Student: The site has a tyrosine on one helix, beside an arginine and close to an isoleucine from another helix. The target is an HRDC domain-containing protein from Flavobacteriaceae: LQQPGSFMMTEDHIYEVGGSDSIVSAGRSGGTDENLVKILKELRKNVAKKRGLAPYLVFQDPSLEDMALKYPVTIEELGNIHGVGEGKAKKYGQEFIDTISRYVEENDITR

The binder is a nanobody, which starts as: EVQLVESGGGVVQPGGSLRLSCVASRIKFGLFLMAWYRQTPGNQRDWLATIFFFGLTDYADSVKGRFTVSRDNAKNTVYLQMNSLRPEDTALYYCRDLLNDYWGQGTLVTVSS

Here is the predicted structure of the unmutated complex.
């Protein structure tokens, strides 16, 4: 099944512009969080090295990019990330959700 | 803006030990992903170790077993404990905030008999 490339920036955050009650998700300006991608790539390298695996066998780049868009903070949420699934989420995922959870807290990200 | 200040460098005999510190200020709690590098004149900066806020660490093969990175989040400080130092460890040592891509100014370590 082909991924349709529906990962374009959406106008949903801009769409919520309005009156006095328009608290929008400003922390998600409609794209992949490049800083989080950097962090997750370094984390993947570390996890892969400790397990004797090539990095892509842990998570592939599209999966890390999807994590940096969706900010999963639980194993269940991580299992819903493109290319991850329940098995990989349970097997490799704890360090990733811990890292993402702290990142979200430190940067006041609205998920 | 982040400021990173390394300290603890100096002159030490082969086989000796030093502990470097990297103190961060004005950081948005950004010791999230920190690393140590070193550089000799005319060469690229070499990665040595990485530490995550929850304590996970990784080391270059050249220093594994001799160097230990650690952190004290209450003090916004990352440490590099260097043991069994060798003349080839002589270099300018830097800490780096990988999240914000900031470098300290470096602290010089000289291992010489």
């Amino acid at each position: 099944l082909q991924q349709p490339g529906s990962f374009m920036m959406t106008e949903d955050h801009i769409y919520e512009v309005g009156g006095s009650d328009s608290i929008v998700s400003a922390g998600r300006s409609g794209g992949t969080d490049e800083n989080l991608v950097k962090i997750l790539k370094e984390l993947r390298k570390n996890v892969a090295k400790k397990r004797g695996l090539a990095p892509y066998l842990v998570f592939q780049d599209p999966s890390l990019e999807d994590m940096a868009l969706k900010y999963p903070v639980t194993i269940e949420e991580l299992g819903n990330i493109h290319g991850v699934g329940e098995g990989k989420a349970k097997k490799y995922g704890q360090e990733f959700i811990d890292t993402i959870s702290r990142y979200v807290e430190e940067n006041d990200i609205t998920r | 803006e982040v400021q990173l200040v390394e300290s603890g460098g100096g002159v030490v005999q082969p086989g000796g030990s030093l502990r470097l510190s990297c103190v961060a200020s004005r950081i948005k709690f950004g010791l999230f992903l920190m690393a140590w590098y070193r550089q000799t004149p005319g060469n690229q900066r070499d990665w040595l170790a990485t530490i995550f806020f929850f304590g996970l660490t990784d080391y270059a093969d050249s220093v594994k077993g001799r160097f230990t990175v650690s952190r004290d989040n209450a003090k916004n400080t990352v440490y590099l404990q260097m043991n069994s130092l060798r003349p080839e460890d002589t270099a300018l040592y830097y800490c780096r905030d990988l999240l914000n891509d900031y470098w300290g100014q470096g602290t010089l370590v000289t291992v010489s008999s």

How do the two meet?

Tutor: That tyrosine is the target's Y103, and the nanobody's F32 rests against it, R102 and I39. The nanobody's CDR2 loop reaches along the target's helices to N46, K49 and K50. Numbering runs sequentially along each chain, with no antibody scheme. Every structure and outcome here comes from prediction, and none is measured.

Student: Does F29S/L33V/L98G favour or disfavour binding?

Tutor: It is predicted to disfavour it, so the start remains the working design. Of these nanobody residues, only L33 in CDR1 has a steady partner, the target's E42. All three side chains shrink and the variant has no reliable placement, so the cause is unclear.

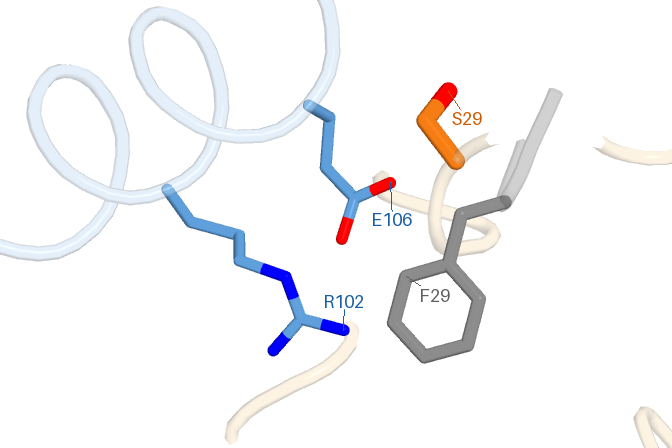
F29S is overlaid on the earlier pose near R102 and E106, with the old side chain gray, the new one orange and target residues blue. In every panel, a dashed line is a polar contact in that particular model; some don't hold up in repeat predictions, and the text doesn't count them.

Student: Would F32W/L56E/L99F be a gain or a loss?

Tutor: A predicted loss, with no dependable pose. The mutations enlarge two side chains that touch the target's I39 and put a charge where L56 leans on the target's N46 and K50. Crowding or lost nonpolar contact might be responsible.

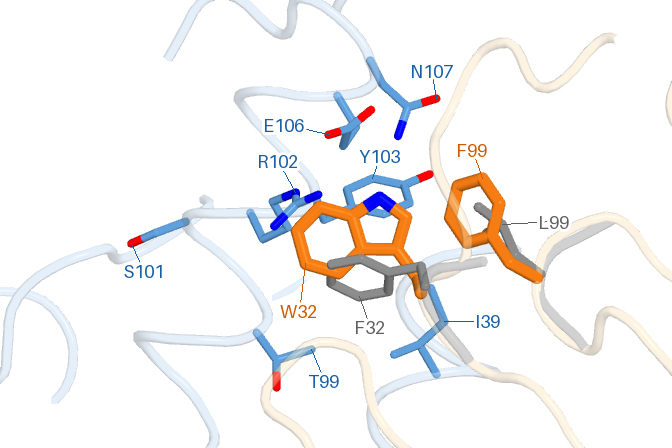
F32W and L99F are overlaid on the earlier pose near the target's I39, R102 and Y103.

Student: If I introduce F29N/F53L/D58Q, does binding go down?

Tutor: Yes, it is expected to drop, and the docking becomes uncertain. In CDR2, F53 gives up the ring lying against the target's D98 and R102, and D58 loses the charge that pairs with the target's K49. Neither effect is separated from F29N.

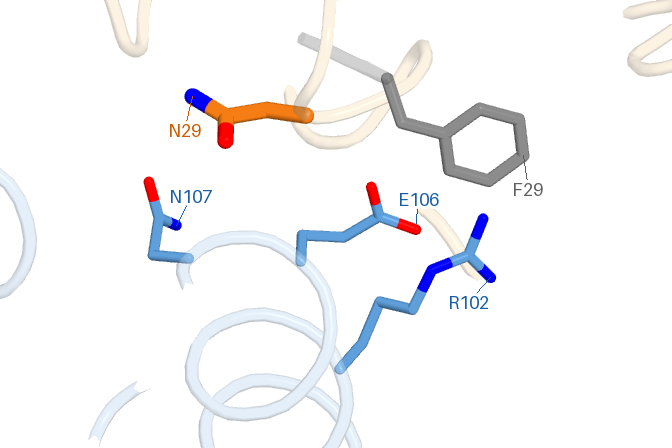
F29N is overlaid on the earlier pose near the target's R102, E106 and N107.

Student: Is binding worse or better with F32I/Y59N/L99Y?

Tutor: Worse, as modelled, with no clear pose. Y59 hydrogen-bonds to the target's K49 through its backbone, which asparagine could also do. That makes the reshaped side chains at 32 and 99, both beside the target's I39, plausible suspects.

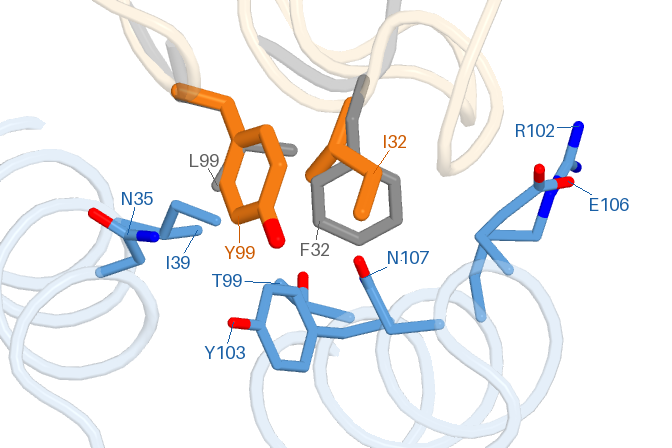
L99Y and F32I are overlaid on the earlier pose near the target's N35, I39 and Y103.

Student: Weaker or stronger with F52L/T57I/L99M?

Tutor: Neither, by prediction, so the working design stays. F52 touches the target's E42, L43 and N46, whereas leucine keeps only L43, and I57 loses backbone hydrogen bonds to N46 and K50. Meanwhile M99 in CDR3 keeps the target's N35 and I39 and adds a backbone bond to K38, and the nanobody's F29 reaches N35. The gains and losses may cancel.

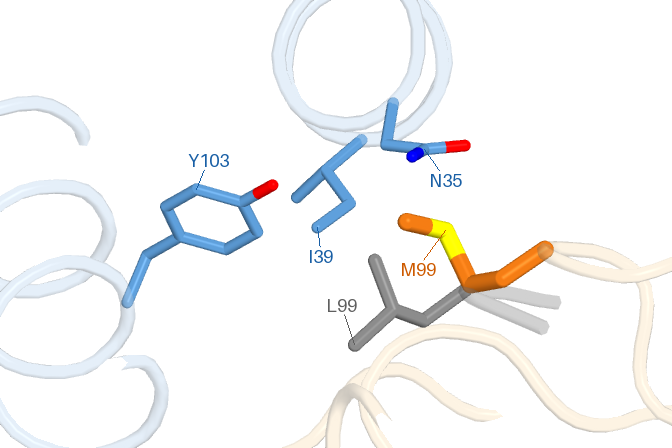
L99M is shown with the target's N35, I39 and Y103.

Student: Does F32M alone favour or disfavour binding?

Tutor: It strongly favours predicted binding and joins the working design. Methionine keeps the target's Y103 but lets go of I39 and R102. The nanobody shifts, bringing its F53 onto I39 and Y103 and its F54 onto R102. A flexible side chain perhaps gives those CDR2 rings room to settle.

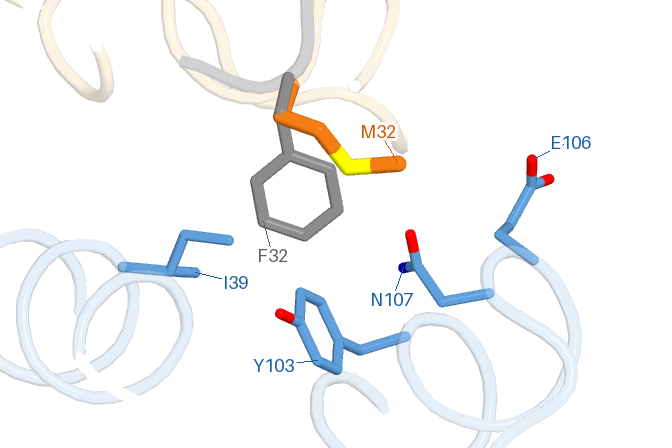
F32M is shown near the target's I39, Y103 and E106, with the old binder overlaid on the new pose.

Student: Would L33V be a gain or a loss?

Tutor: A large predicted loss. L33 now spans the target's I39 and E42, and valine reaches only I39. The pose moves, taking the nanobody's F52 off I39 and its F53 off I39 and Y103. In this setting, leucine's length seems to support the neighbouring rings.

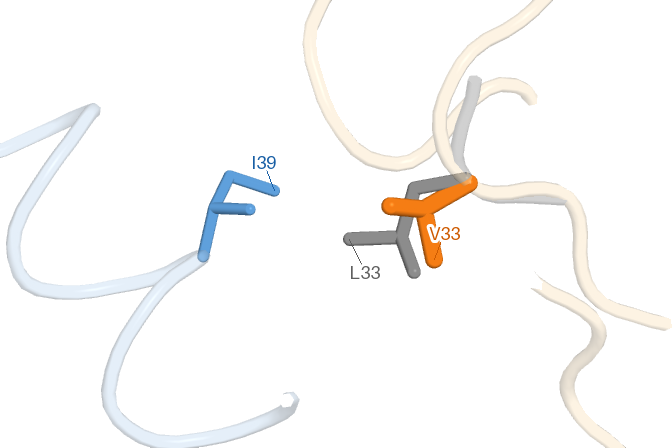
L33V is shown beside the target's I39, with the old binder overlaid on the new pose.

Student: If I introduce F29H/F52N/L56T, does binding go down?

Tutor: Yes, it falls sharply in the prediction, leaving no trustworthy pose. These residues touch the target at N107, at I39, E42 and L43, and at N46, respectively. All become more polar. Asparagine at 52 would cover I39 and L43 poorly, though its share of the loss is unknown.

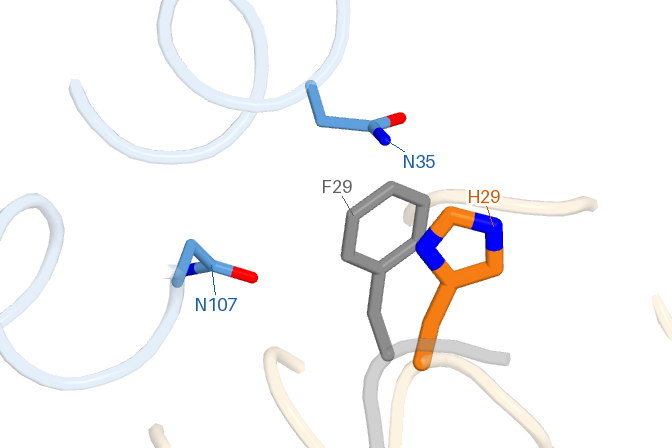
F29H is overlaid on the earlier pose near the target's N35 and N107.

Student: Is binding worse or better with just L99Y?

Tutor: Much worse, as computed. L99 fits against the target's N35, K38 and I39, with a backbone hydrogen bond to K38. With tyrosine, no convincing pose emerges. I infer that a rigid ring suits this spot less well than an aliphatic chain, consistent with the earlier trials at 99.

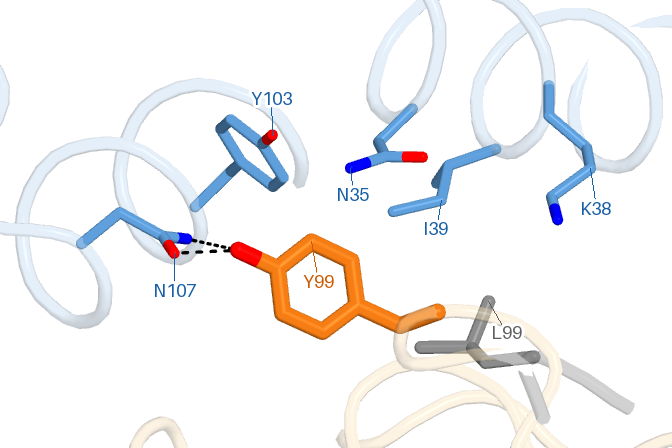
L99Y is shown with the target's N35, K38 and I39.

Student: Weaker or stronger with F29W/L33I/L99Y?

Tutor: Far weaker in the model, again without a settled pose. Tryptophan adds bulk by the target's N107, and isoleucine changes the branching against its I39 and E42. L99Y is damaging alone, so we learn only that these partners do not rescue it.

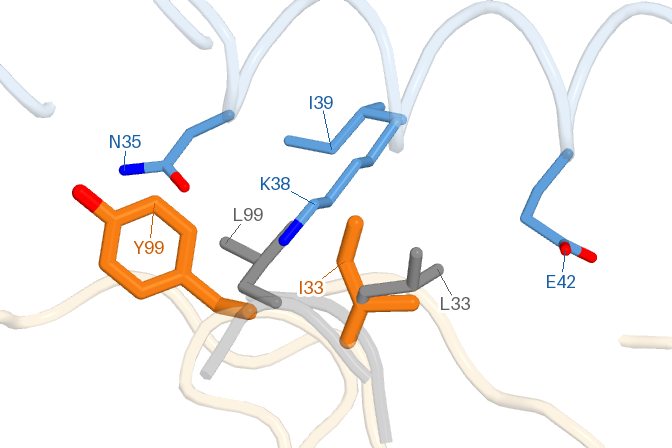
L99Y and L33I are overlaid on the earlier pose near the target's K38, I39 and E42.

Student: Does L33V/D58F/L98G favour or disfavour binding?

Tutor: It greatly favours predicted binding, and all three mutations enter the working design. Position 58 trades its salt bridge with the target's K49 for a ring against L43, N46, V47 and K50. V33 touches only the target's E42, which G98 just grazes. As the pose shifts, the nanobody's framework W47 meets K49 and its T50 hydrogen-bonds to N46, while its L99 loses N35 and the bond to K38.

Covering the nonpolar L43 and V47 is an appealing explanation, but D58F is not isolated. Notice too that L33V, costly alone, is part of this gain: context matters.

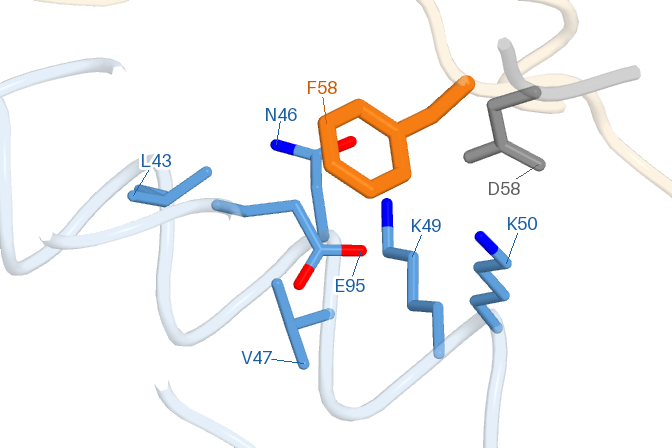
D58F is shown with the target's L43, N46, V47, K49 and K50.

Student: Would F52L/F58I/G98L be a gain or a loss?

Tutor: A heavy predicted loss, with the placement in doubt. Both rings on the target's L43 become smaller aliphatic groups, and bulk returns to position 98 near the target's E42. Thinner cover over L43 could matter, although F52L also appears in an earlier neutral combination.

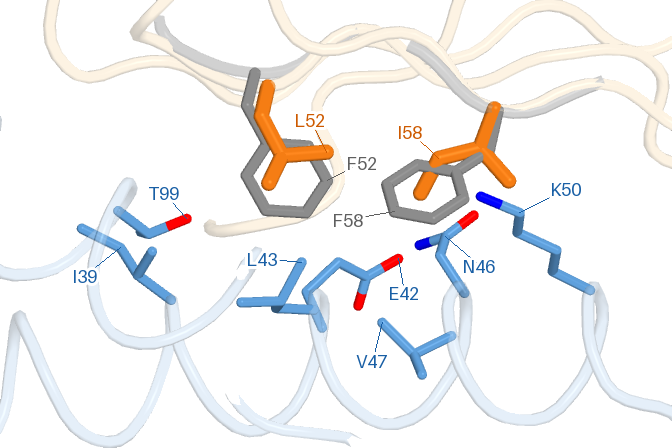
F58I and F52L are overlaid on the earlier pose near the target's I39, L43 and V47.

Student: If I introduce V33N/T50F/G98S, does binding go down?

Tutor: Yes, steeply, in a prediction that offers no firm pose. Phenylalanine lacks the hydroxyl T50 can offer the target's N46 and needs much more room. The other mutations add polar groups near the target's E42, so several causes are possible.

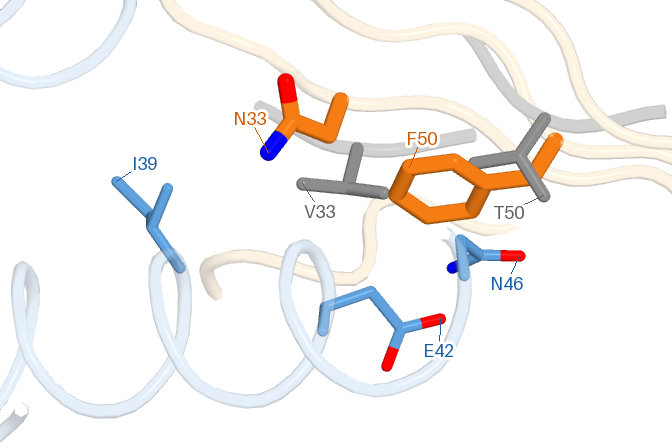
T50F and V33N are shown with the target's I39, E42 and N46.

Student: Is binding worse or better with T50L/F54D/L99W?

Tutor: It is predicted to be far worse, with unresolved docking. Position 50 loses its polar group at the target's N46, and a large ring replaces L99 against K38 and I39. Aspartate at 54 also puts a negative charge where a ring touches the target's D98, T99 and R102. It might attract R102 but be repelled by D98.

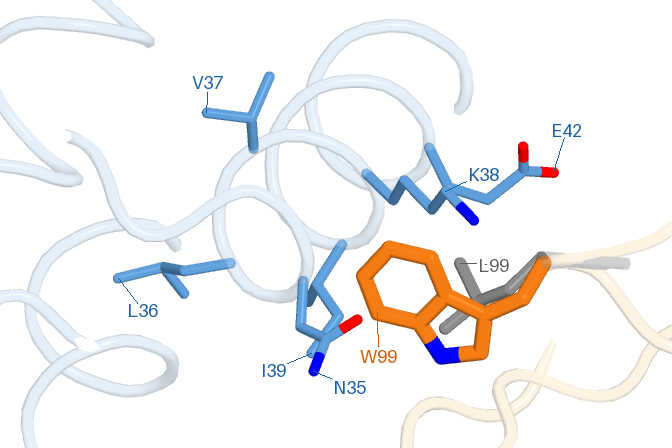
L99W is overlaid on the earlier pose near the target's K38, I39 and E42.

Student: Weaker or stronger with V33N/F52N/N100K?

Tutor: Much weaker, as modelled, and no pose is convincing. Small amides replace the nonpolar side chains covering the target's I39, E42 and L43. N100 in CDR3 only brushes the target's K38, but lysine there could bring like charges together. The effects cannot be separated.

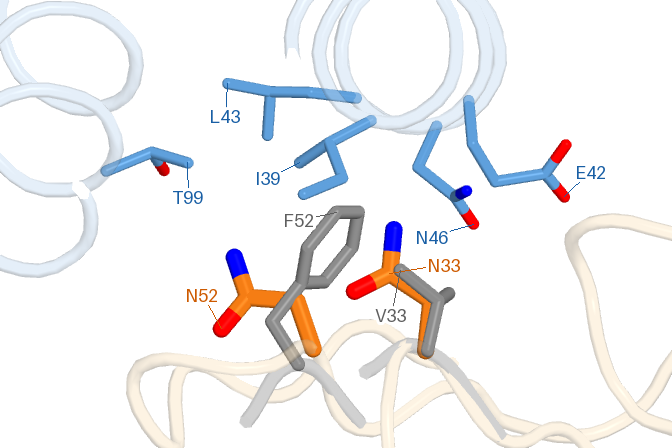
F52N and V33N are overlaid on the earlier pose near the target's I39, E42 and L43.

Student: Does T50L by itself favour or disfavour binding?

Tutor: It strongly disfavours predicted binding. Leucine still touches the target's N46, but the hydrogen bond is gone and the nanobody moves. Its M32, V33 and W47 come away from the target's Y103, E42 and K49, respectively. Threonine's small size and hydroxyl probably help hold the wider interface in place.

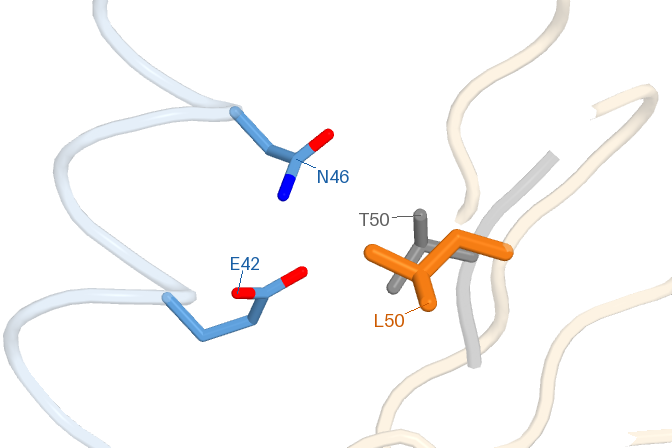
T50L is shown with the target's E42 and N46.

Student: Would F54G/R96K/L99G be a gain or a loss?

Tutor: A large computed loss. The glycines only skim the target's R102 and K38, giving up its D98, T99 and I39. R96 in CDR3 has a salt bridge to the target's E42, despite the like-charged K45 nearby, and lysine finds no steady partner. In the shifted pose the nanobody's L31 gains the target's E106, but its M32, V33 and F52 all lose contacts. Too much side chain seems to have gone.

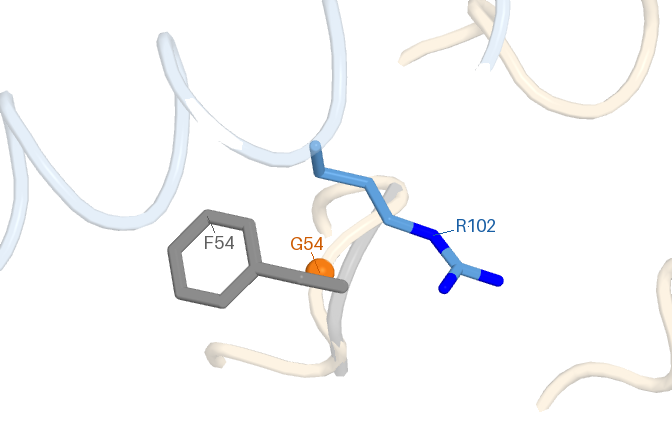
F54G is shown beside the target's R102, with the old binder overlaid on the new pose.

Student: If I introduce F29Y/M32F/F54Y, does binding go down?

Tutor: No, it is predicted to rise, and this becomes the working design. Y54 keeps a ring on the target's T99 and R102, leaves D98 and adds a hydrogen bond to T99. F32 touches the target's I39 and Y103, as M32 does by this stage, and the nanobody's V33 gains I39. Y29 has no steady contact, losing a faint one with the target's N35. The new hydrogen bond may help, but no mutation is isolated. Methionine's earlier advantage may belong to the earlier pose.

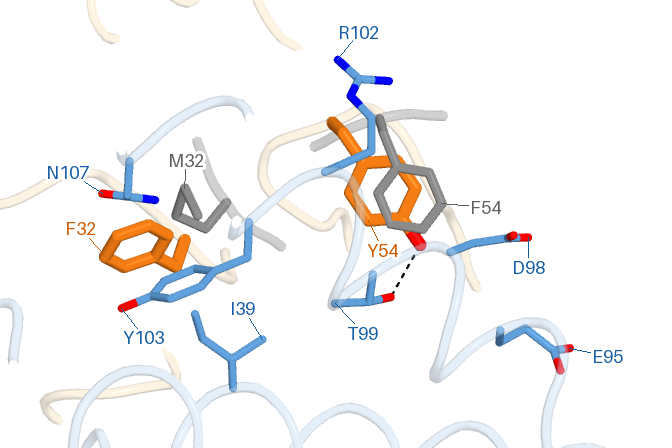
F54Y and M32F are shown with the target's I39, T99, R102 and Y103.

Student: Is binding worse or better with F32D/F52W/Y54L?

Tutor: Far worse by prediction, with no reliable pose, so the working design stands. Aspartate brings a charge to the target's I39 and Y103, tryptophan may crowd its E42 and L43, and leucine lacks the hydroxyl for its T99. Any of these could contribute.

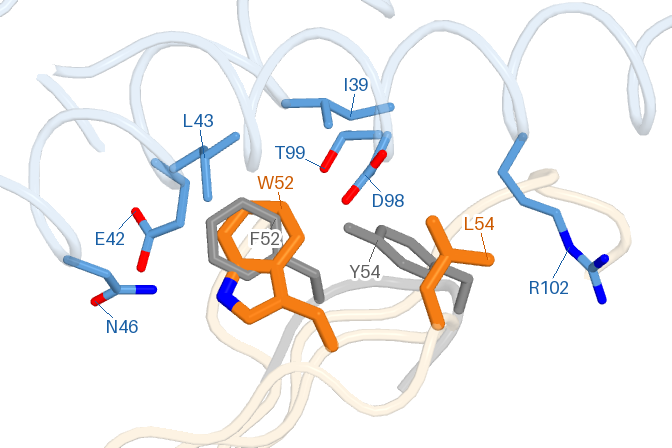
F52W and Y54L are overlaid on the earlier pose near the target's I39, L43, T99 and R102.

Student: Which design comes out best overall?

Tutor: The one carrying F29Y/L33V/F54Y/D58F/L98G relative to the start, with phenylalanine back at 32. Its interface is confidently modelled, and its predicted binding is far better than the start's. Its sequence is: EVQLVESGGGVVQPGGSLRLSCVASRIKYGLFVMAWYRQTPGNQRDWLATIFFYGLTFYADSVKGRFTVSRDNAKNTVYLQMNSLRPEDTALYYCRDGLNDYWGQGTLVTVSS

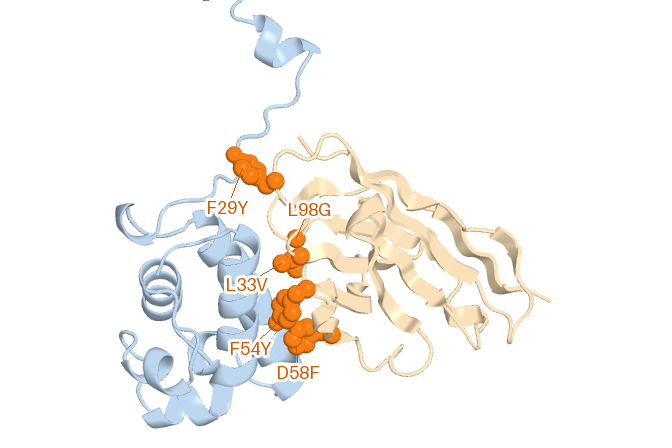
The whole final complex has the target in pale blue, the binder in pale orange and side chains that differ from the start as orange spheres.

Student: So what does this target want from a binder?

Tutor: The predictions favour broad nonpolar cover across its helices, with well-placed hydroxyls. The nanobody's F52 and F58 cover the target's I39, L43 and V47, while its F53 lies against R102, Y103 and E106. Position 32 takes phenylalanine or methionine against the target's Y103, depending on the pose. Position 33 takes a nonpolar side chain by I39 and E42, with valine favoured only alongside F58 and G98.

They also favour a small hydrogen-bonding threonine at 50 for the target's N46, a ring such as tyrosine at 54 for its T99 and R102, and an aliphatic chain such as leucine at 99 for its K38 and I39. The starting salt bridge to K49 appears dispensable.

The clearest things to avoid are leucine at 50 and tyrosine at 99. On evidence from combined mutations only, the predictions also discourage other rings at those positions, polar or charged replacements at 32, 33 and 52, and removing the rings at 54 and 58.